# Tuning a minibinder against the Marinobacter Rho-binding antiterminator

The binder covers a surface of the Marinobacter Rho-binding antiterminator made up of a helix near the N terminus and its neighbouring strands and loops. The helix presents both acidic and nonpolar side chains, and the 75-residue minibinder meets this surface with its second and third helices. All structures and binding outcomes here come from computation rather than measurement.

Target sequence: MNCDQHDYIEIACTFGLRVRLLLPSGEWTEGVALDTRYNQLRQHCLYLQTHVGEREIALESMVRMTAVTDNRYFSDVFFS

Starting binder: DEELRELIEEYLEILRRAMRSGDARAFEELFLEIRERLKQRRRQSGSPEFYRRRREFFREARRIFKELLERERAQ

Each mutant is made from the working design, the best binder up to that point, and compared with it. Swaps are always in the binder.

## 1. L to I at position 32

L32, in helix 2, rests against target Y73. What happens when its isomer takes its place?

Result: Predicted affinity is about the same, and L32 stays. I32 touches target Y73 and also R72, so either nonpolar shape seems to fit.

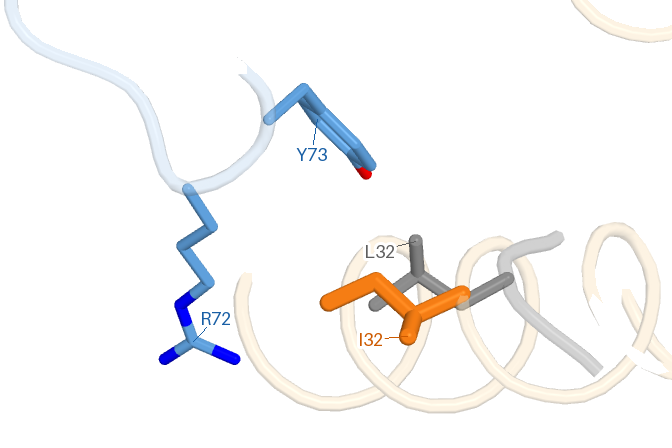
L to I at position 32 beside target R72 and Y73, with the old side chain gray, the new one orange and target residues blue. Only one of the repeated predictions is pictured each time, with dashes for its possible hydrogen bonds; the text counts only contacts that most of the models share.

## 2. E to G at position 29

E29, in helix 2, forms a salt bridge with target R72. Does removing the side chain matter?

Result: The mutant is predicted to bind about as well, and the swap is set aside. G29 has no lasting target contact, which suggests that the bridge contributes little.

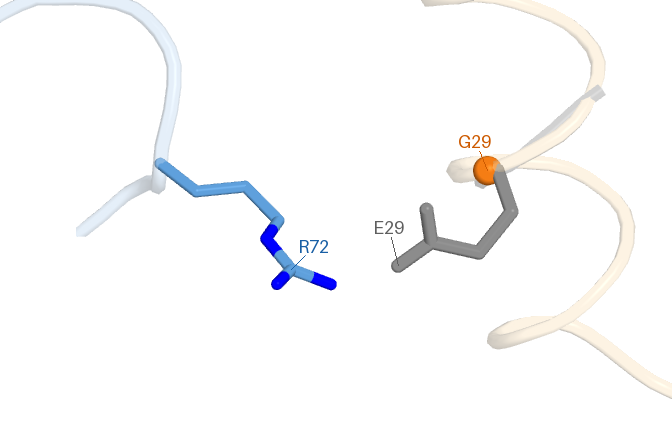
E to G at position 29, with target R72.

## 3. R to Y at position 62

R62, in helix 3, lies against target C13, T14 and D35, bridging to the D35 carboxylate and hydrogen-bonding to the L34 backbone. How does tyrosine fare here?

Result: Predicted affinity decreases sharply, so R62 stays. The mutant cannot be placed reliably on the target, perhaps because a neutral ring cannot reproduce arginine's charge pairing and flexible reach.

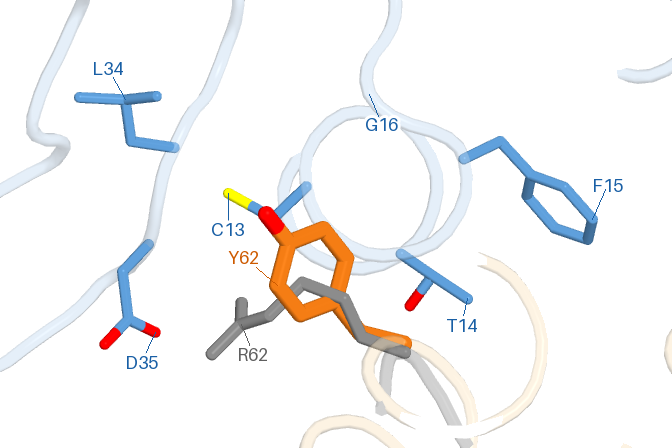
R to Y at position 62, with target C13, T14, F15, G16, L34 and D35.

## 4. F to M at position 31

F31, in helix 2, sits on a largely nonpolar patch formed by target I11, T14, F15 and Y73. What does a flexible chain do in place of the ring?

Result: Predicted binding hardly changes, and the working design keeps F31. M31 touches only target F15, while binder E28 gains a backbone hydrogen bond to target Y73. The gain may offset the lost packing.

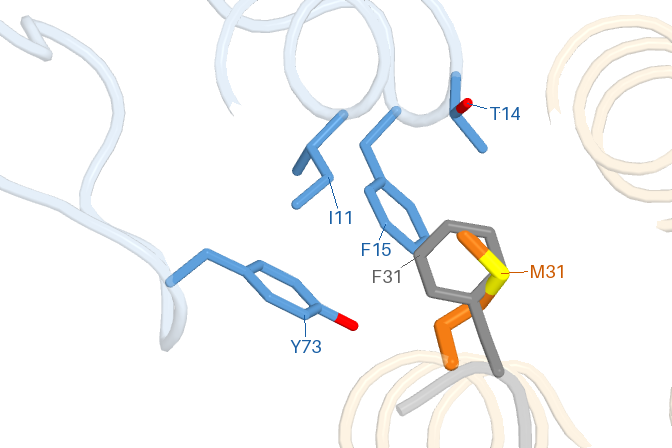
F to M at position 31, with target I11, T14, F15 and Y73.

## 5. R to F at position 42

R42, in helix 2, touches target C3 and pairs with the charge of D4. What follows from an aromatic swap?

Result: The modelled interface is about as good as before, and R42 is retained. F42 keeps the contact with target C3 but not the salt bridge, and binder Y51 loses its own C3 contact. This end of the interface appears tolerant.

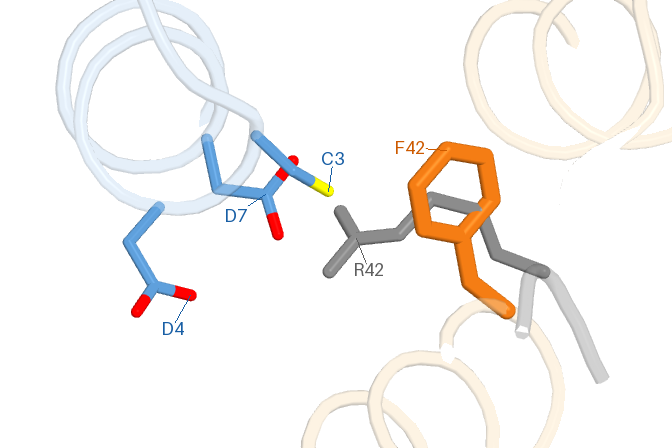
R to F at position 42, with target C3, D4 and D7.

## 6. L to I at position 38 and K to M at position 39

In helix 2, L38 makes no consistent target contact, and K39 only grazes target D4 and D7. What do isoleucine and methionine change?

Result: Predicted affinity holds level, and neither swap is kept. I38 also stays off the target, while M39 meets target C3 as binder Y51 leaves it, possibly an even trade.

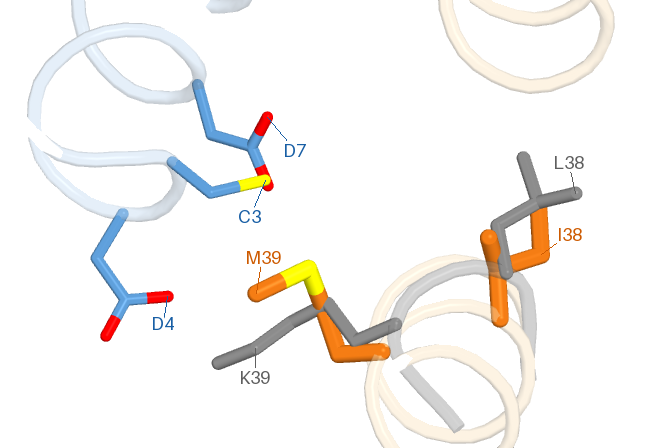
L to I at position 38 and K to M at position 39, with target C3, D4 and D7.

## 7. R to L at position 35 and R to K at position 59

R35, in helix 2, forms a salt bridge with target D7 and leans on I11. R59, in helix 3, pairs with target D35 and hydrogen-bonds to the T36 backbone. How does replacing both arginines turn out?

Result: The mutant is predicted to bind better and becomes the working design. L35 still touches target I11, K59 preserves its predecessor's contacts, and binder E28 gains a backbone hydrogen bond to target Y73. Leucine may suit the nonpolar I11 better than a charged group does, but the swaps' effects cannot be separated.

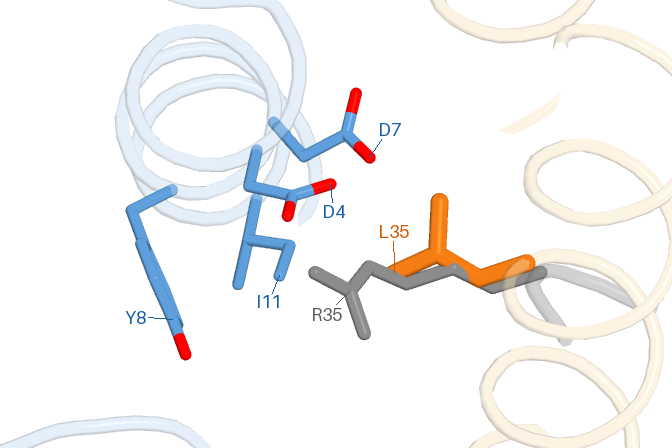
R to L at position 35, with target D4, D7, Y8 and I11.

## 8. K to A at position 39 and R to E at position 62

K39 brushes target D4 and D7, while R62 engages target T14, the L34 backbone and the D35 carboxylate. What comes of shortening the first and reversing the charge of the second?

Result: The modelled interface deteriorates severely, and both swaps are dropped. No dependable binding position emerges. Repulsion between binder E62 and target D35 is a likely cause, though the alanine's part is untested.

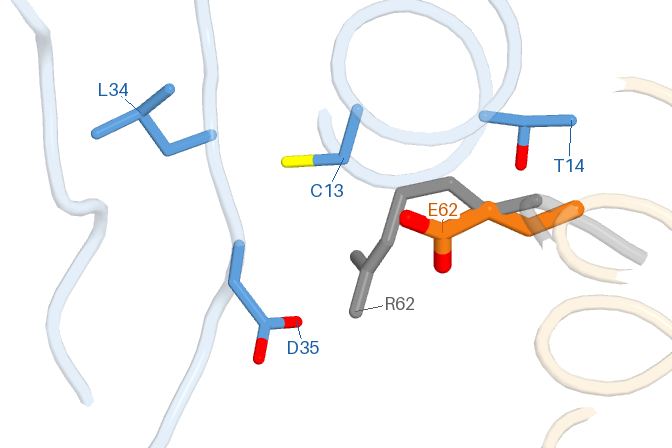
R to E at position 62, with target C13, T14, L34 and D35.

## 9. F to M at position 31

In the working design, which now carries L35 and K59, F31 touches target T14, F15 and Y73. How does methionine fare in this setting?

Result: Predicted affinity increases, and M31 is carried forward. It lies against target F15 and Y73. Binder L35 now reaches target Y73 too, and binder R55 touches target Y38 and hydrogen-bonds to H44. The same swap was neutral earlier, so its value apparently depends on context, perhaps on L35 one helical turn away.

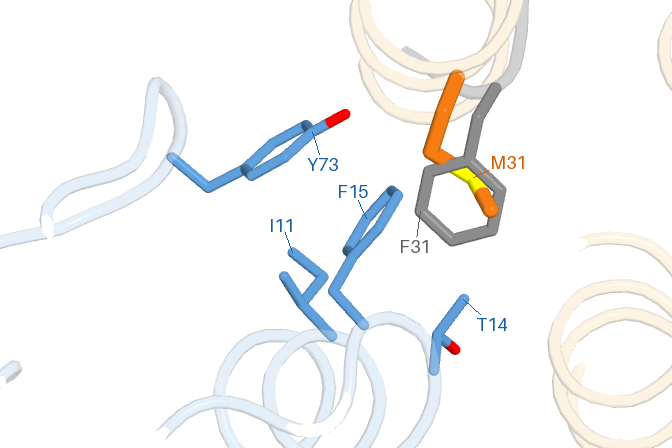
F to M at position 31, with target I11, T14, F15 and Y73.

## 10. F to K at position 58 and F to V at position 65

In helix 3, F58 rests on target D7 and E10, and F65 on target F15. What is the effect of a positive charge near those acids and a smaller side chain near the ring?

Result: The mutant is predicted to bind far worse, so both phenylalanines remain. Its placement is uncertain. The rings probably supply broad packing surfaces that lysine and valine lack, although either swap could be responsible.

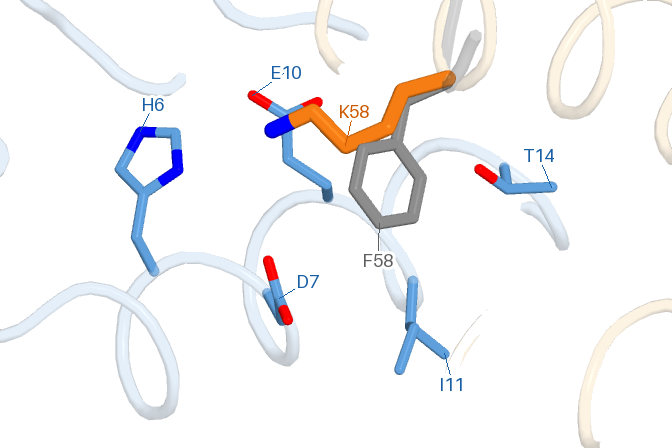
F to K at position 58, overlaid on the earlier design's pose, with target H6, D7, E10, I11 and T14.

## 11. K to Q at position 39

K39 makes only glancing contact with target D4, D7 and Y8. How does a neutral amide compare?

Result: The modelled interface improves, and Q39 joins the working design. It sits against target D4 and hydrogen-bonds to D7. Binder R43 gains a salt bridge with target D4, binder M31 reaches target I11, and binder L35 exchanges target Y73 for D7. Since methionine here brought no gain alongside I38, a well-placed hydrogen bond may matter more than removing the charge.

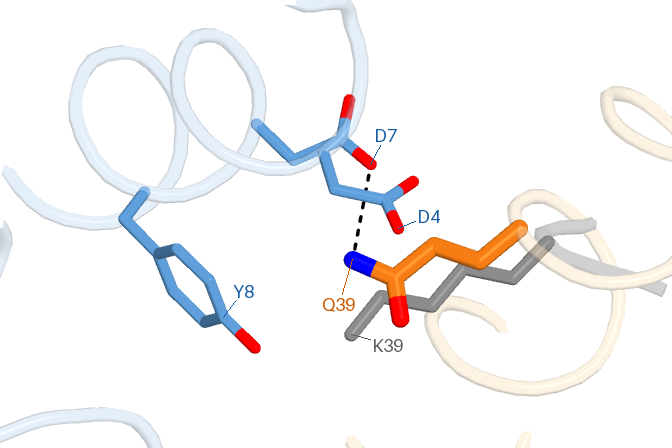
K to Q at position 39, with target D4, D7 and Y8.

## 12. F to N at position 58 and K to G at position 59

F58 touches target E10, while K59 pairs with target D35 and hydrogen-bonds to the T36 backbone. What happens with smaller residues at both positions?

Result: Predicted affinity decreases steeply, and the mutant is discarded. It has no well-defined bound arrangement. Lost ring packing, a lost salt bridge and glycine's tendency to loosen helices could each contribute.

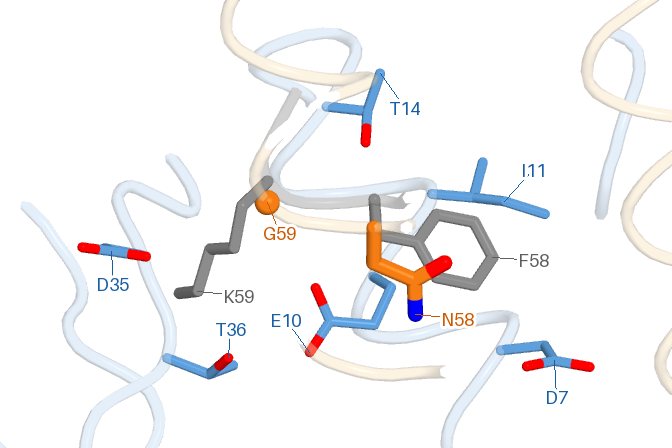
F to N at position 58 and K to G at position 59, with target D7, E10, I11, T14, D35 and T36.

## 13. I to L at position 64 and K to R at position 66

Neither I64 nor K66, both in helix 3, holds a contact with the target. Do conservative swaps here make a difference?

Result: This mutant is predicted to bind better, and both swaps are kept. L64 stays clear of the target, R66 hydrogen-bonds to the backbone of target L34, and binder R54 adds packing against target D7. Arginine's longer reach is a plausible explanation, but L64 may also contribute.

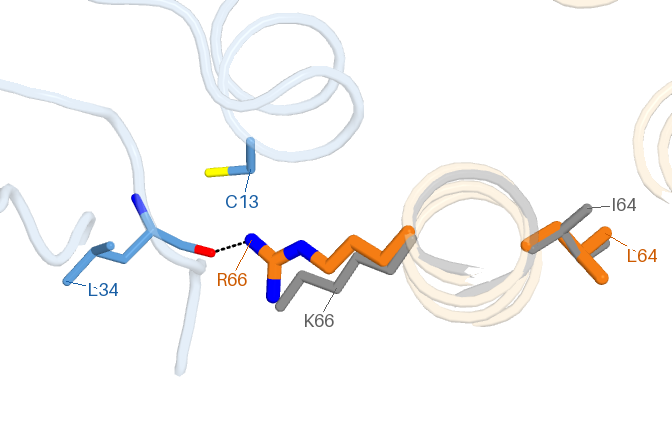
I to L at position 64 and K to R at position 66, with target C13 and L34.

## 14. E to D at position 29

E29 now lies along target R72 as well as pairing with its charge. What does a shorter acid do?

Result: There is little change in predicted affinity, and E29 stays. D29 keeps the salt bridge without the packing. As with glycine, the outcome suggests an undemanding position.

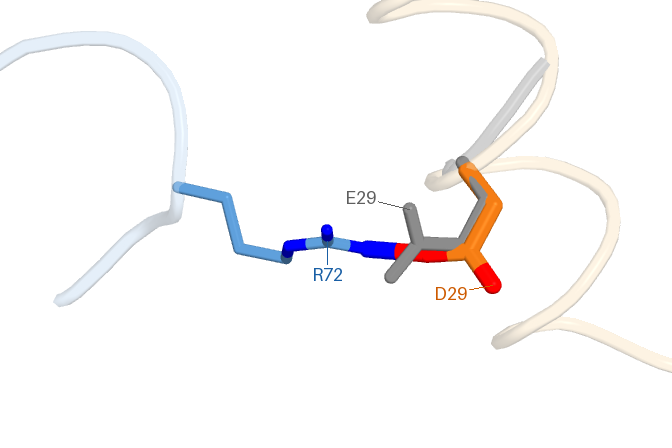
E to D at position 29, with target R72.

## 15. R to I at position 62

R62 contacts target C13 and T14, alongside its polar links to D35 and the L34 backbone. How does a branched nonpolar residue compare?

Result: The modelled interface deteriorates greatly, so R62 is retained. The mutant finds no trustworthy position on the target. Like tyrosine and glutamate, isoleucine lacks the long, positively charged hydrogen-bond donor that this site seems to need.

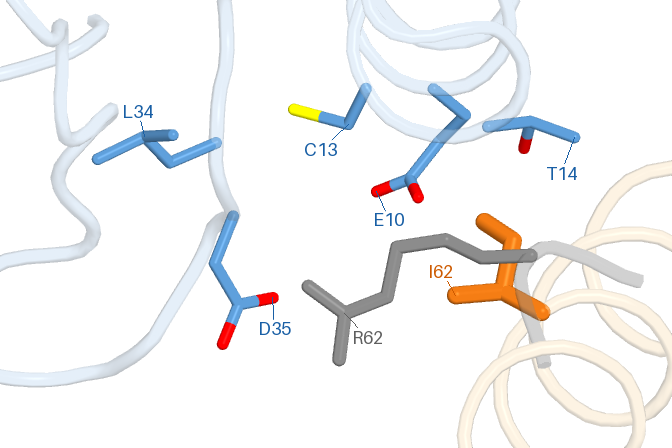
R to I at position 62, with target E10, C13, T14, L34 and D35.

## 16. F to S at position 58 and R to W at position 66

F58 lies against target E10, and R66 hydrogen-bonds to the backbone of target L34. What comes of removing a ring at one position and adding one at the other?

Result: The mutant is predicted to bind much worse, and neither swap is adopted. Its contacts cannot be assigned reliably. The large drop shared by all mutants lacking F58 points to that ring, though tryptophan's bulk could also interfere.

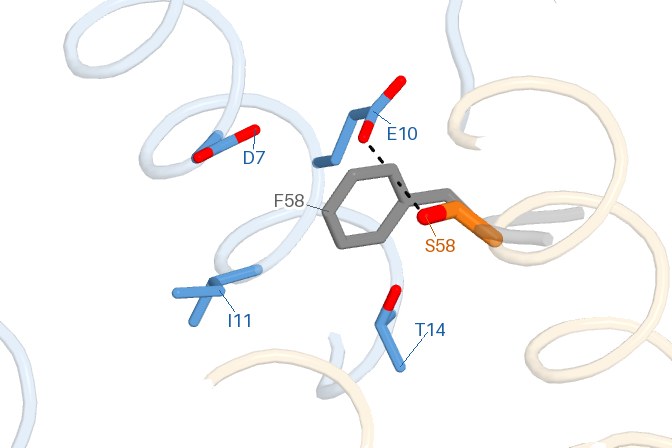
F to S at position 58, with target D7, E10, I11 and T14.

## 17. E to R at position 28 and R to V at position 54

E28, in helix 2, touches target F15 and makes a backbone hydrogen bond to Y73. R54, in helix 3, lies against target D7 and forms a salt bridge with it. How do these changes of charge play out?

Result: Predicted binding is essentially unchanged, and the working design stands. R28 preserves the old contacts, which seem indifferent to charge. V54 scarcely reaches target D7, but new contacts may compensate: binder F58 with target D7, binder L32 with target R72, and a hydrogen bond from binder R42 to the target C3 backbone.

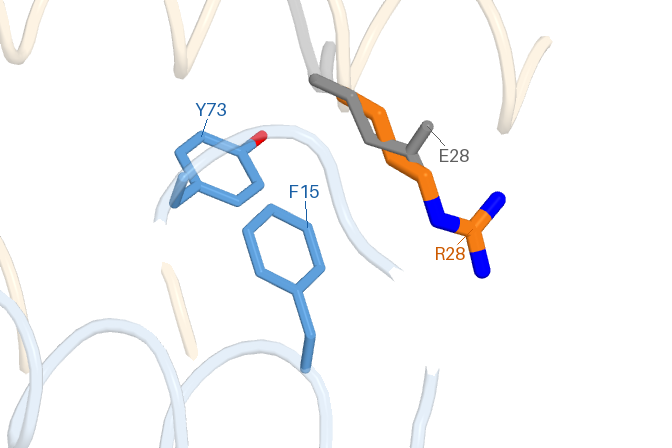
E to R at position 28, with target F15 and Y73.

## The final design and what the target wants

The best design is mutant 13, which carries M31, L35, Q39, K59, L64 and R66. It is predicted to bind far better than the starting binder, and its interface is modelled with confidence.

Final binder: DEELRELIEEYLEILRRAMRSGDARAFEELMLEILERLQQRRRQSGSPEFYRRRREFFKEARRLFRELLERERAQ

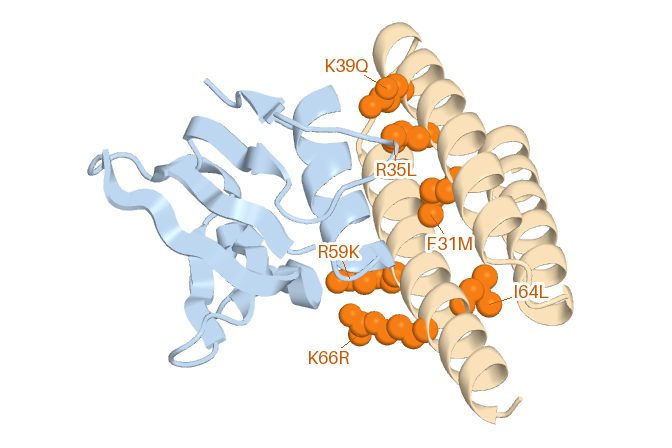
The final complex, with the target pale blue, the binder pale orange and side chains that differ from the start as orange spheres.

On binder helix 3, the predictions most clearly favor arginine at position 62, facing target D35 and the L34 backbone. They also favor positive hydrogen-bond donors beside it, K59 and R66, and aromatic rings at positions 58 and 65 against target E10 and F15, although these positions were changed only in pairs.

On helix 2, they favor nonpolar M31 together with L35 over the patch around target I11, F15 and Y73, and a neutral amide at position 39 beside target D4 and D7. Binder positions 28, 29, 32, 42 and 54 tolerate the swaps tried, even some that remove salt bridges.

The changes to avoid, by these predictions, are aromatic, acidic or aliphatic replacements for binder R62 and combinations that remove binder F58.